An antibody Fv against a bacterial DUF7668 domain-containing protein

The target was a bacterial DUF7668 domain-containing protein: MDLELSTFIPIIKEMVYHISIDDYASIERKGQNGDILVEDLAYVIHLYPYTIIPLPDEAFDLAESYFIEEKKSLDVYIPFWTKEEGRSDLMLALSCYINDGAEEVIIYDVYIP

The starting antibody Fv was: VH: EVQLVQSGAEVKKPGSSVKVSCKASGYTFIRYLIHWVRQAPGQGLEWIGEINPLRGETKYNQKFKDRATLTVDKSTSTAYMELSSLRSEDTAVYYCARSGFSVLFPTLEVWGQGTLVTVSS VL: DIQMTQSPSSVSASVGDRVTITCKASQSIGNYLAWYQQKPGKSPKLLIYKGGRLASGVPSRFSDSGSGTDFTLTISSLQPEDFATYFCQQYYSTPWTFGGGTKVEIK

Numbering runs sequentially along each chain. Antibody residues are labelled heavy or light, and all others are the target's. The structures and their effects on binding were computed, and none was tested experimentally.

At the site, heavy F101 lay against V44, L47, Y48, L90 and I112, and heavy V103 against I36, L41, V44, D109 and V110. Their backbones hydrogen-bonded to those of I112 and V110, respectively. Around these CDR-H3 residues, heavy S102 hydrogen-bonded to D109, light Y32 to D40, and heavy R31 formed a salt bridge with D89.

The first candidate, heavy Y32I + heavy V103T, was predicted to make the antibody a less potent binder than the start. No reliable pose emerged. Threonine brought a hydroxyl to a largely nonpolar patch, a plausible cost, but its effect could not be separated from replacing the tyrosine that grazed I112.

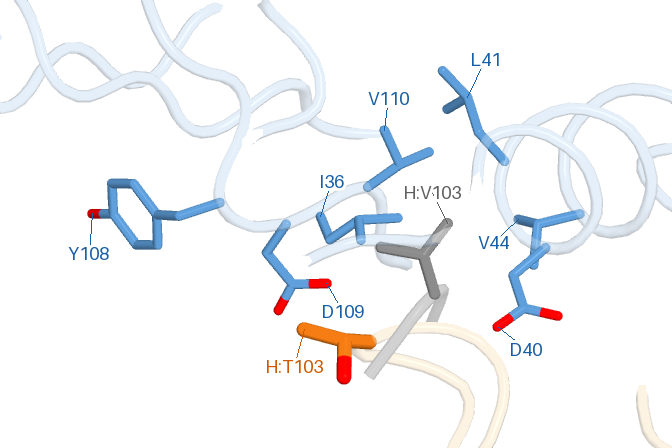
Heavy V103T is overlaid on the earlier pose near I36, L41, V44 and V110, with the old side chain gray, the new orange and the target blue. The close-ups each come from a single predicted structure, whose polar contacts are dashed; the description keeps to bonds found in a majority of the models.

Basically, light Y32E pushed predicted binding downward. The CDR-L1 tyrosine had hydrogen-bonded to D40, and the mutant could not be placed with confidence. Glutamate and that aspartate may have repelled each other.

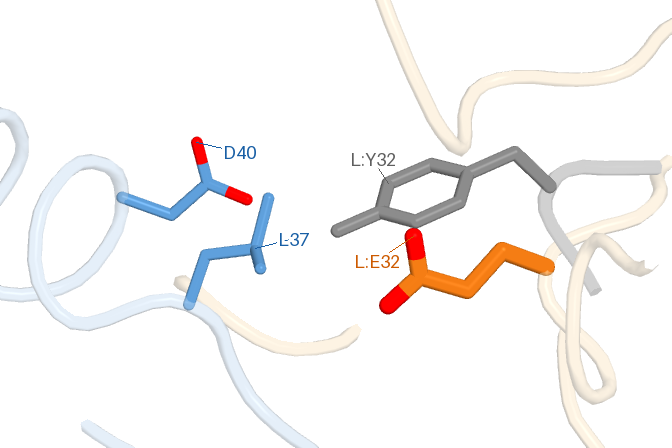
Light Y32E is shown with L37 and D40.

For modelled binding, heavy V103I was detrimental. Isoleucine added just one carbon where valine had met I36, L41 and V44, and without a dependable pose, the contacts offered no explanation.

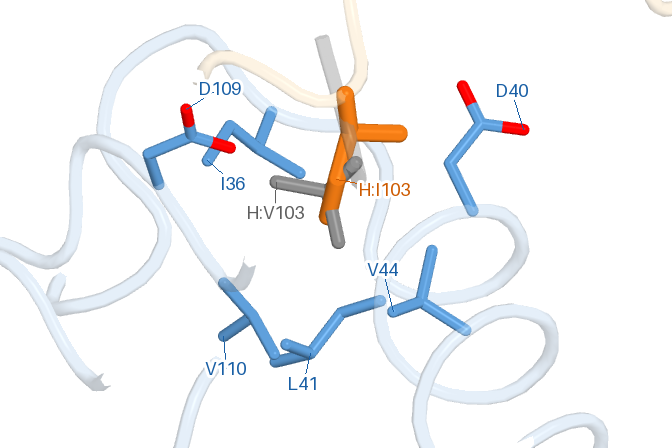
Heavy V103I is shown among I36, D40, L41, V44, D109 and V110.

For heavy Y32L, expected binding was lower. The CDR-H1 tyrosine had only brushed I112, yet the pose became uncertain without it. Perhaps its ring supported the loop in a way neither leucine nor isoleucine could.

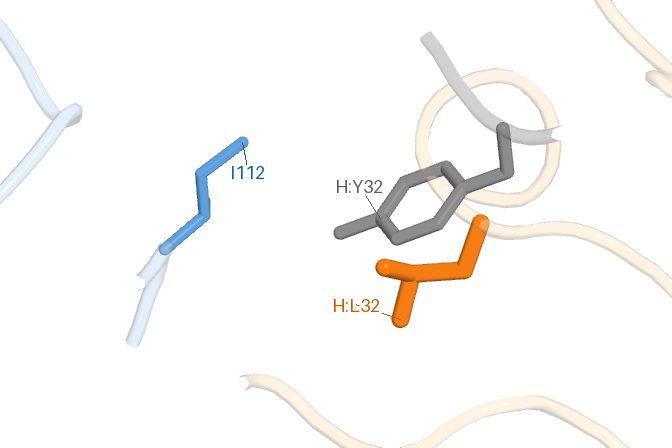
Heavy Y32L appears beside I112.

Next came heavy F101Y, predicted to bind about as tightly as the running best. The ring kept its packing, while the hydroxyl hydrogen-bonded to the backbones of V44 and Y48. Those bonds may merely have repaid the cost of taking a hydroxyl out of water. The start remained the running best.

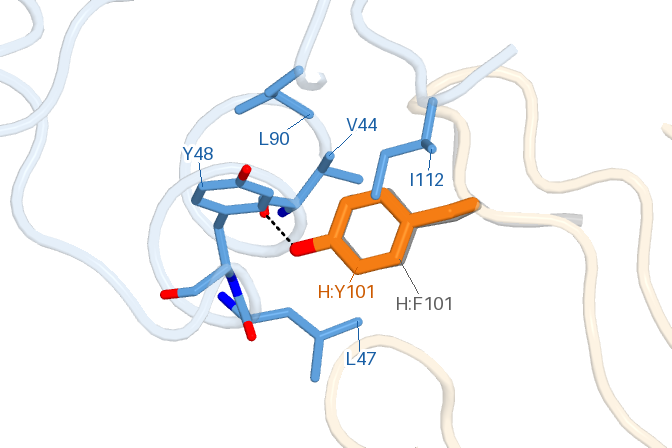
Heavy F101Y is shown with V44, L47, Y48, L90 and I112.

Heavy S99Q rendered the antibody a more potent binder in the prediction, and was carried forward. Neither side chain at this CDR-H3 position touched the target steadily, and light Y32 lost its bond to D40, so the contacts left the gain unexplained.

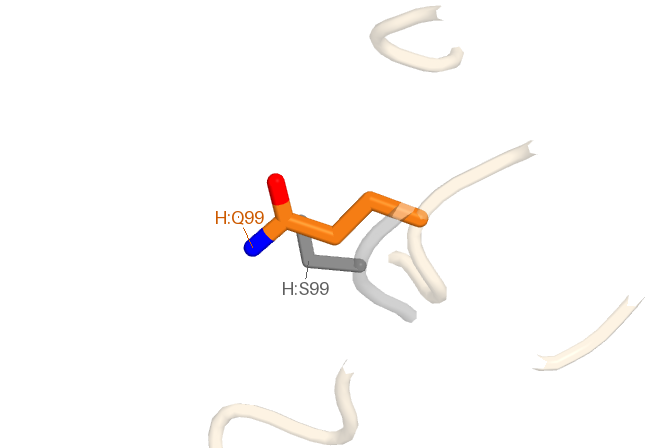
Heavy S99Q is shown with no target residue close enough to draw.

Heavy F101N pushed computed binding downward. Asparagine retained the contacts with I112 but gave up V44, L47, Y48 and L90. The pose shifted, and heavy R31 lost contacts it had in the running best with Y48, Y50 and E85. A small polar amide was apparently a poor substitute for the ring.

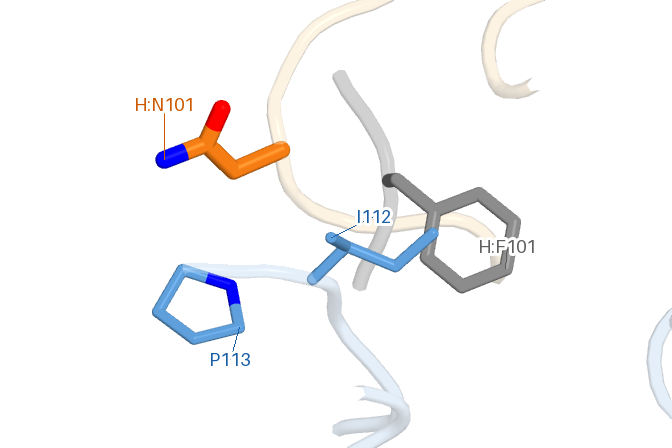
Heavy F101N appears with I112 and P113, the old binder overlaid on the new pose.

For predicted binding, heavy N52M + heavy V103W was strongly detrimental. Heavy position 52, in CDR-H2, made no lasting contact either way. Tryptophan left valine's partners I36 and L41 for L47, Y48 and I112, and the pose moved. Excess bulk seemed a likely cause, though neither mutation was tested alone.

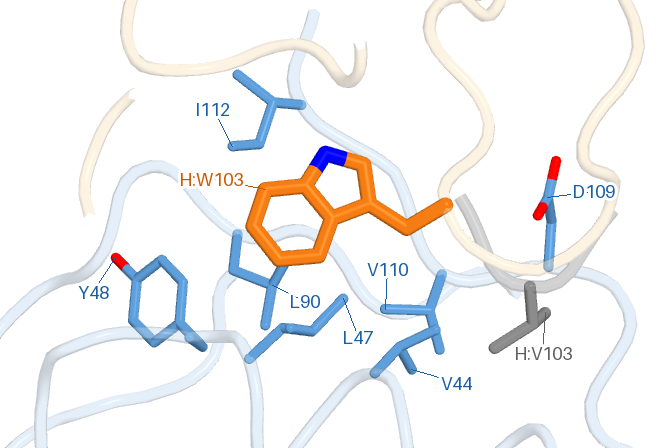
Heavy V103W is shown with neighbours including V44, L47, Y48 and I112.

For light K50H, modelled binding was lower. The CDR-L2 lysine had just reached D40, whereas histidine made no steady contact. CDR-H3 gained contacts with D109, but heavy R31 and heavy S102 lost packing. A positive charge near D40 may have mattered.

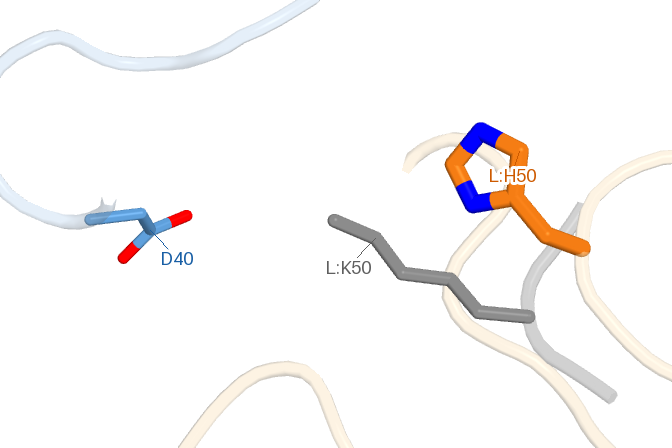
Light K50H appears beside D40.

The next candidate, light Y32S, was predicted to bind more loosely than the running best. Neither residue contacted the target consistently here, but heavy F105 lost its packing against D40 and Y43. The tyrosine may have helped position CDR-H3.

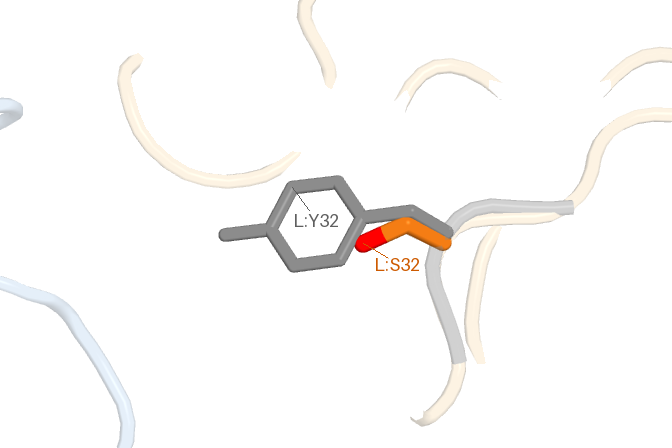
Light Y32S is shown with the old binder overlaid on the new pose and no target residue nearby.

Heavy S102Q was expected to make the antibody a far less potent binder. Serine had hydrogen-bonded to D109 and rested against Y111, and glutamine yielded no trustworthy pose. Between two residues bonded to the target's backbone, there may have been little room for a longer side chain.

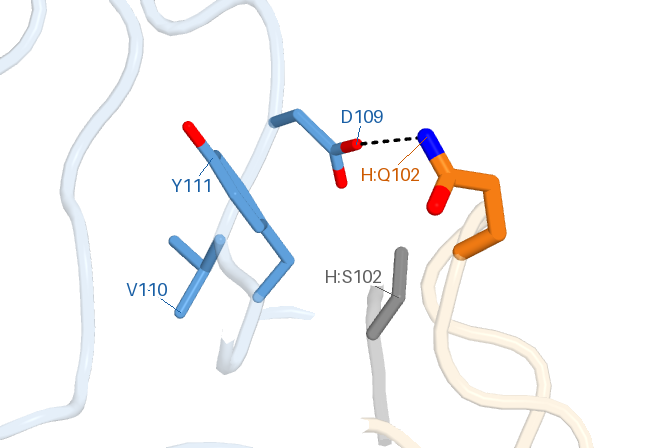
Heavy S102Q is shown with D109, V110 and Y111.

Heavy R31Y + heavy S102L drove predicted binding sharply downward, leaving no convincing pose. The pair removed both the arginine that formed salt bridges with E85 and D89 and the hydroxyl that bonded to D109. This candidate alone could not distinguish those losses.

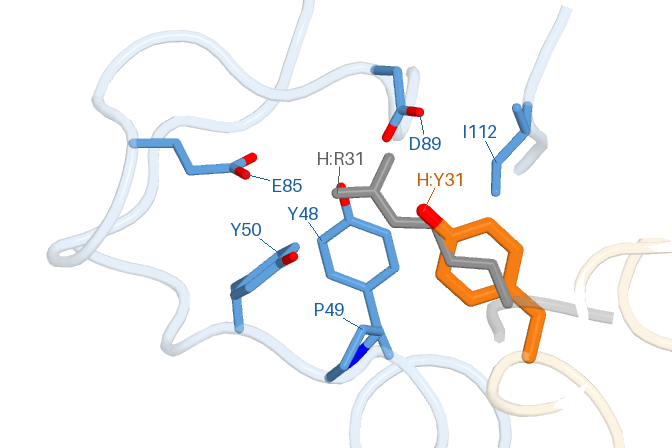
Heavy R31Y is shown with Y48, P49, Y50, E85, D89 and I112.

For computed binding, heavy R31Y alone was beneficial, and it joined heavy S99Q in the running best. This CDR-H1 tyrosine kept arginine's packing against Y48, Y50 and I112, added P49, and hydrogen-bonded to D89. Fitting that ring-rich surface apparently outweighed the salt bridges. The result also implicated heavy S102L in the preceding loss.

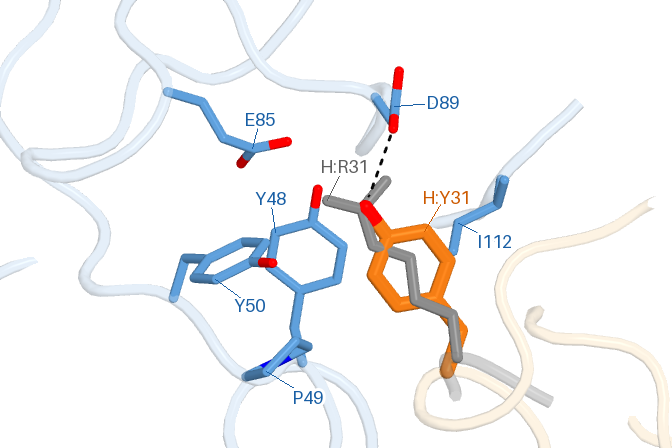
Heavy R31Y appears among Y48, P49, Y50, E85, D89 and I112.

For heavy V103I + heavy F105L, predicted binding was higher, and both were kept. Isoleucine preserved valine's hydrophobic partners and the backbone bond to V110. Leucine settled against D40 and Y43, whereas phenylalanine had by then only skimmed D109. Heavy Q99 gained a hydrogen bond to Y43, and light K50 a salt bridge with D40. Since heavy V103I alone had fared worse earlier, the leucine or the intervening mutations presumably made the difference.

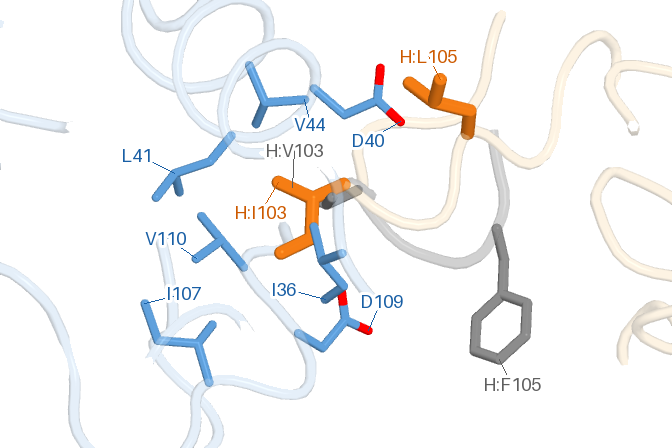
Heavy V103I + heavy F105L is shown with neighbours including I36, D40, L41, V44 and V110.

Then came heavy L54A, predicted to bind more tightly than the running best, which it replaced. Shortening this CDR-H2 side chain surrendered most of its contact with P49, but heavy R55 gained hydrogen bonds to the backbones of H46 and Y48, and heavy F101 reached Y111. The smaller residue may have let the loop approach more closely.

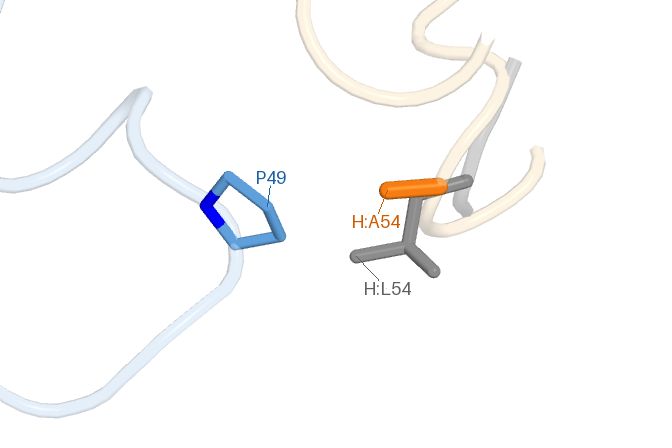
Heavy L54A appears beside P49.

Heavy Y31H + heavy F101L made the modelled antibody a far less potent binder. Histidine hydrogen-bonded to Y48 and E85 instead of D89, and lost P49. Leucine lost L90, Y111 and the backbone bond to I112. Either mutation, or both, could have been responsible.

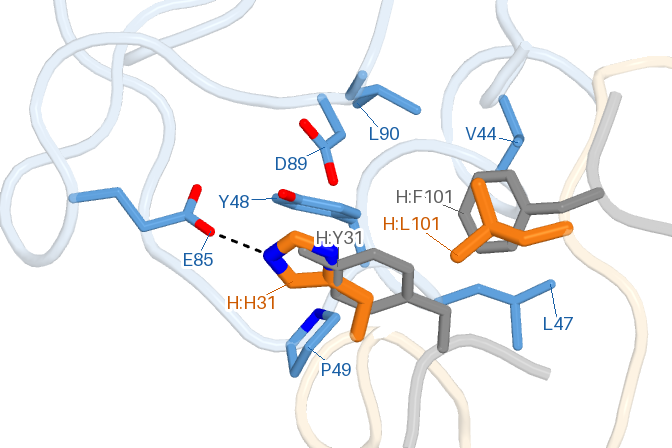
Heavy Y31H + heavy F101L is shown with V44, L47, Y48, P49, E85, D89 and L90.

Basically, heavy I30F left predicted binding where it was, and it was not kept. Phenylalanine in CDR-H1 leaned on P49 and Y50, which isoleucine had scarcely reached, but heavy F101 lost Y111. The two changes may have cancelled out.

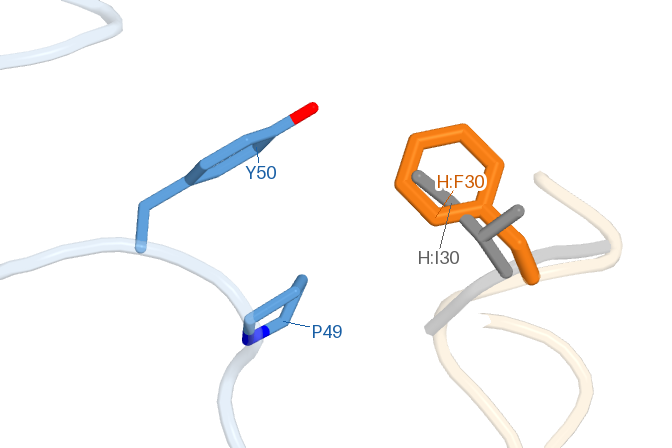
Heavy I30F is shown with P49 and Y50.

The best design overall carried heavy R31Y + heavy L54A + heavy S99Q + heavy V103I + heavy F105L. Its interface was modelled with confidence, and it was predicted to bind far better than the start.

Its sequence was: VH: EVQLVQSGAEVKKPGSSVKVSCKASGYTFIYYLIHWVRQAPGQGLEWIGEINPARGETKYNQKFKDRATLTVDKSTSTAYMELSSLRSEDTAVYYCARQGFSILLPTLEVWGQGTLVTVSS VL: DIQMTQSPSSVSASVGDRVTITCKASQSIGNYLAWYQQKPGKSPKLLIYKGGRLASGVPSRFSDSGSGTDFTLTISSLQPEDFATYFCQQYYSTPWTFGGGTKVEIK

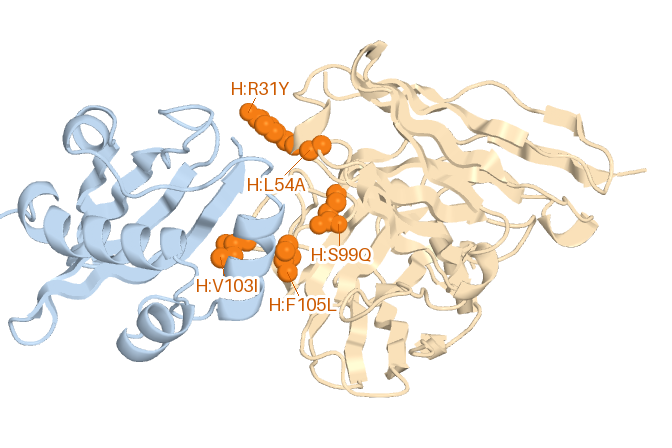
The final complex shows the target in pale blue, the antibody in pale orange and the side chains that differ from the start as orange spheres.

So what did this target want? At the centre, the predictions favored an aromatic ring at heavy 101 against V44, L47, Y48 and L90, a small serine at heavy 102 bonded to D109, and a branched hydrophobic residue at heavy 103, with backbone bonds to V110 and I112. Isoleucine there was favored only in the later design, alongside leucine at heavy 105. Around that core, they favored tyrosine at heavy 31, alanine at heavy 54, glutamine at heavy 99, and keeping heavy Y32, light Y32 and light K50. They argued against enlarging heavy 102, removing the ring at heavy 101 or placing an acid near D40, and, less certainly, against polar or very bulky side chains at heavy 103.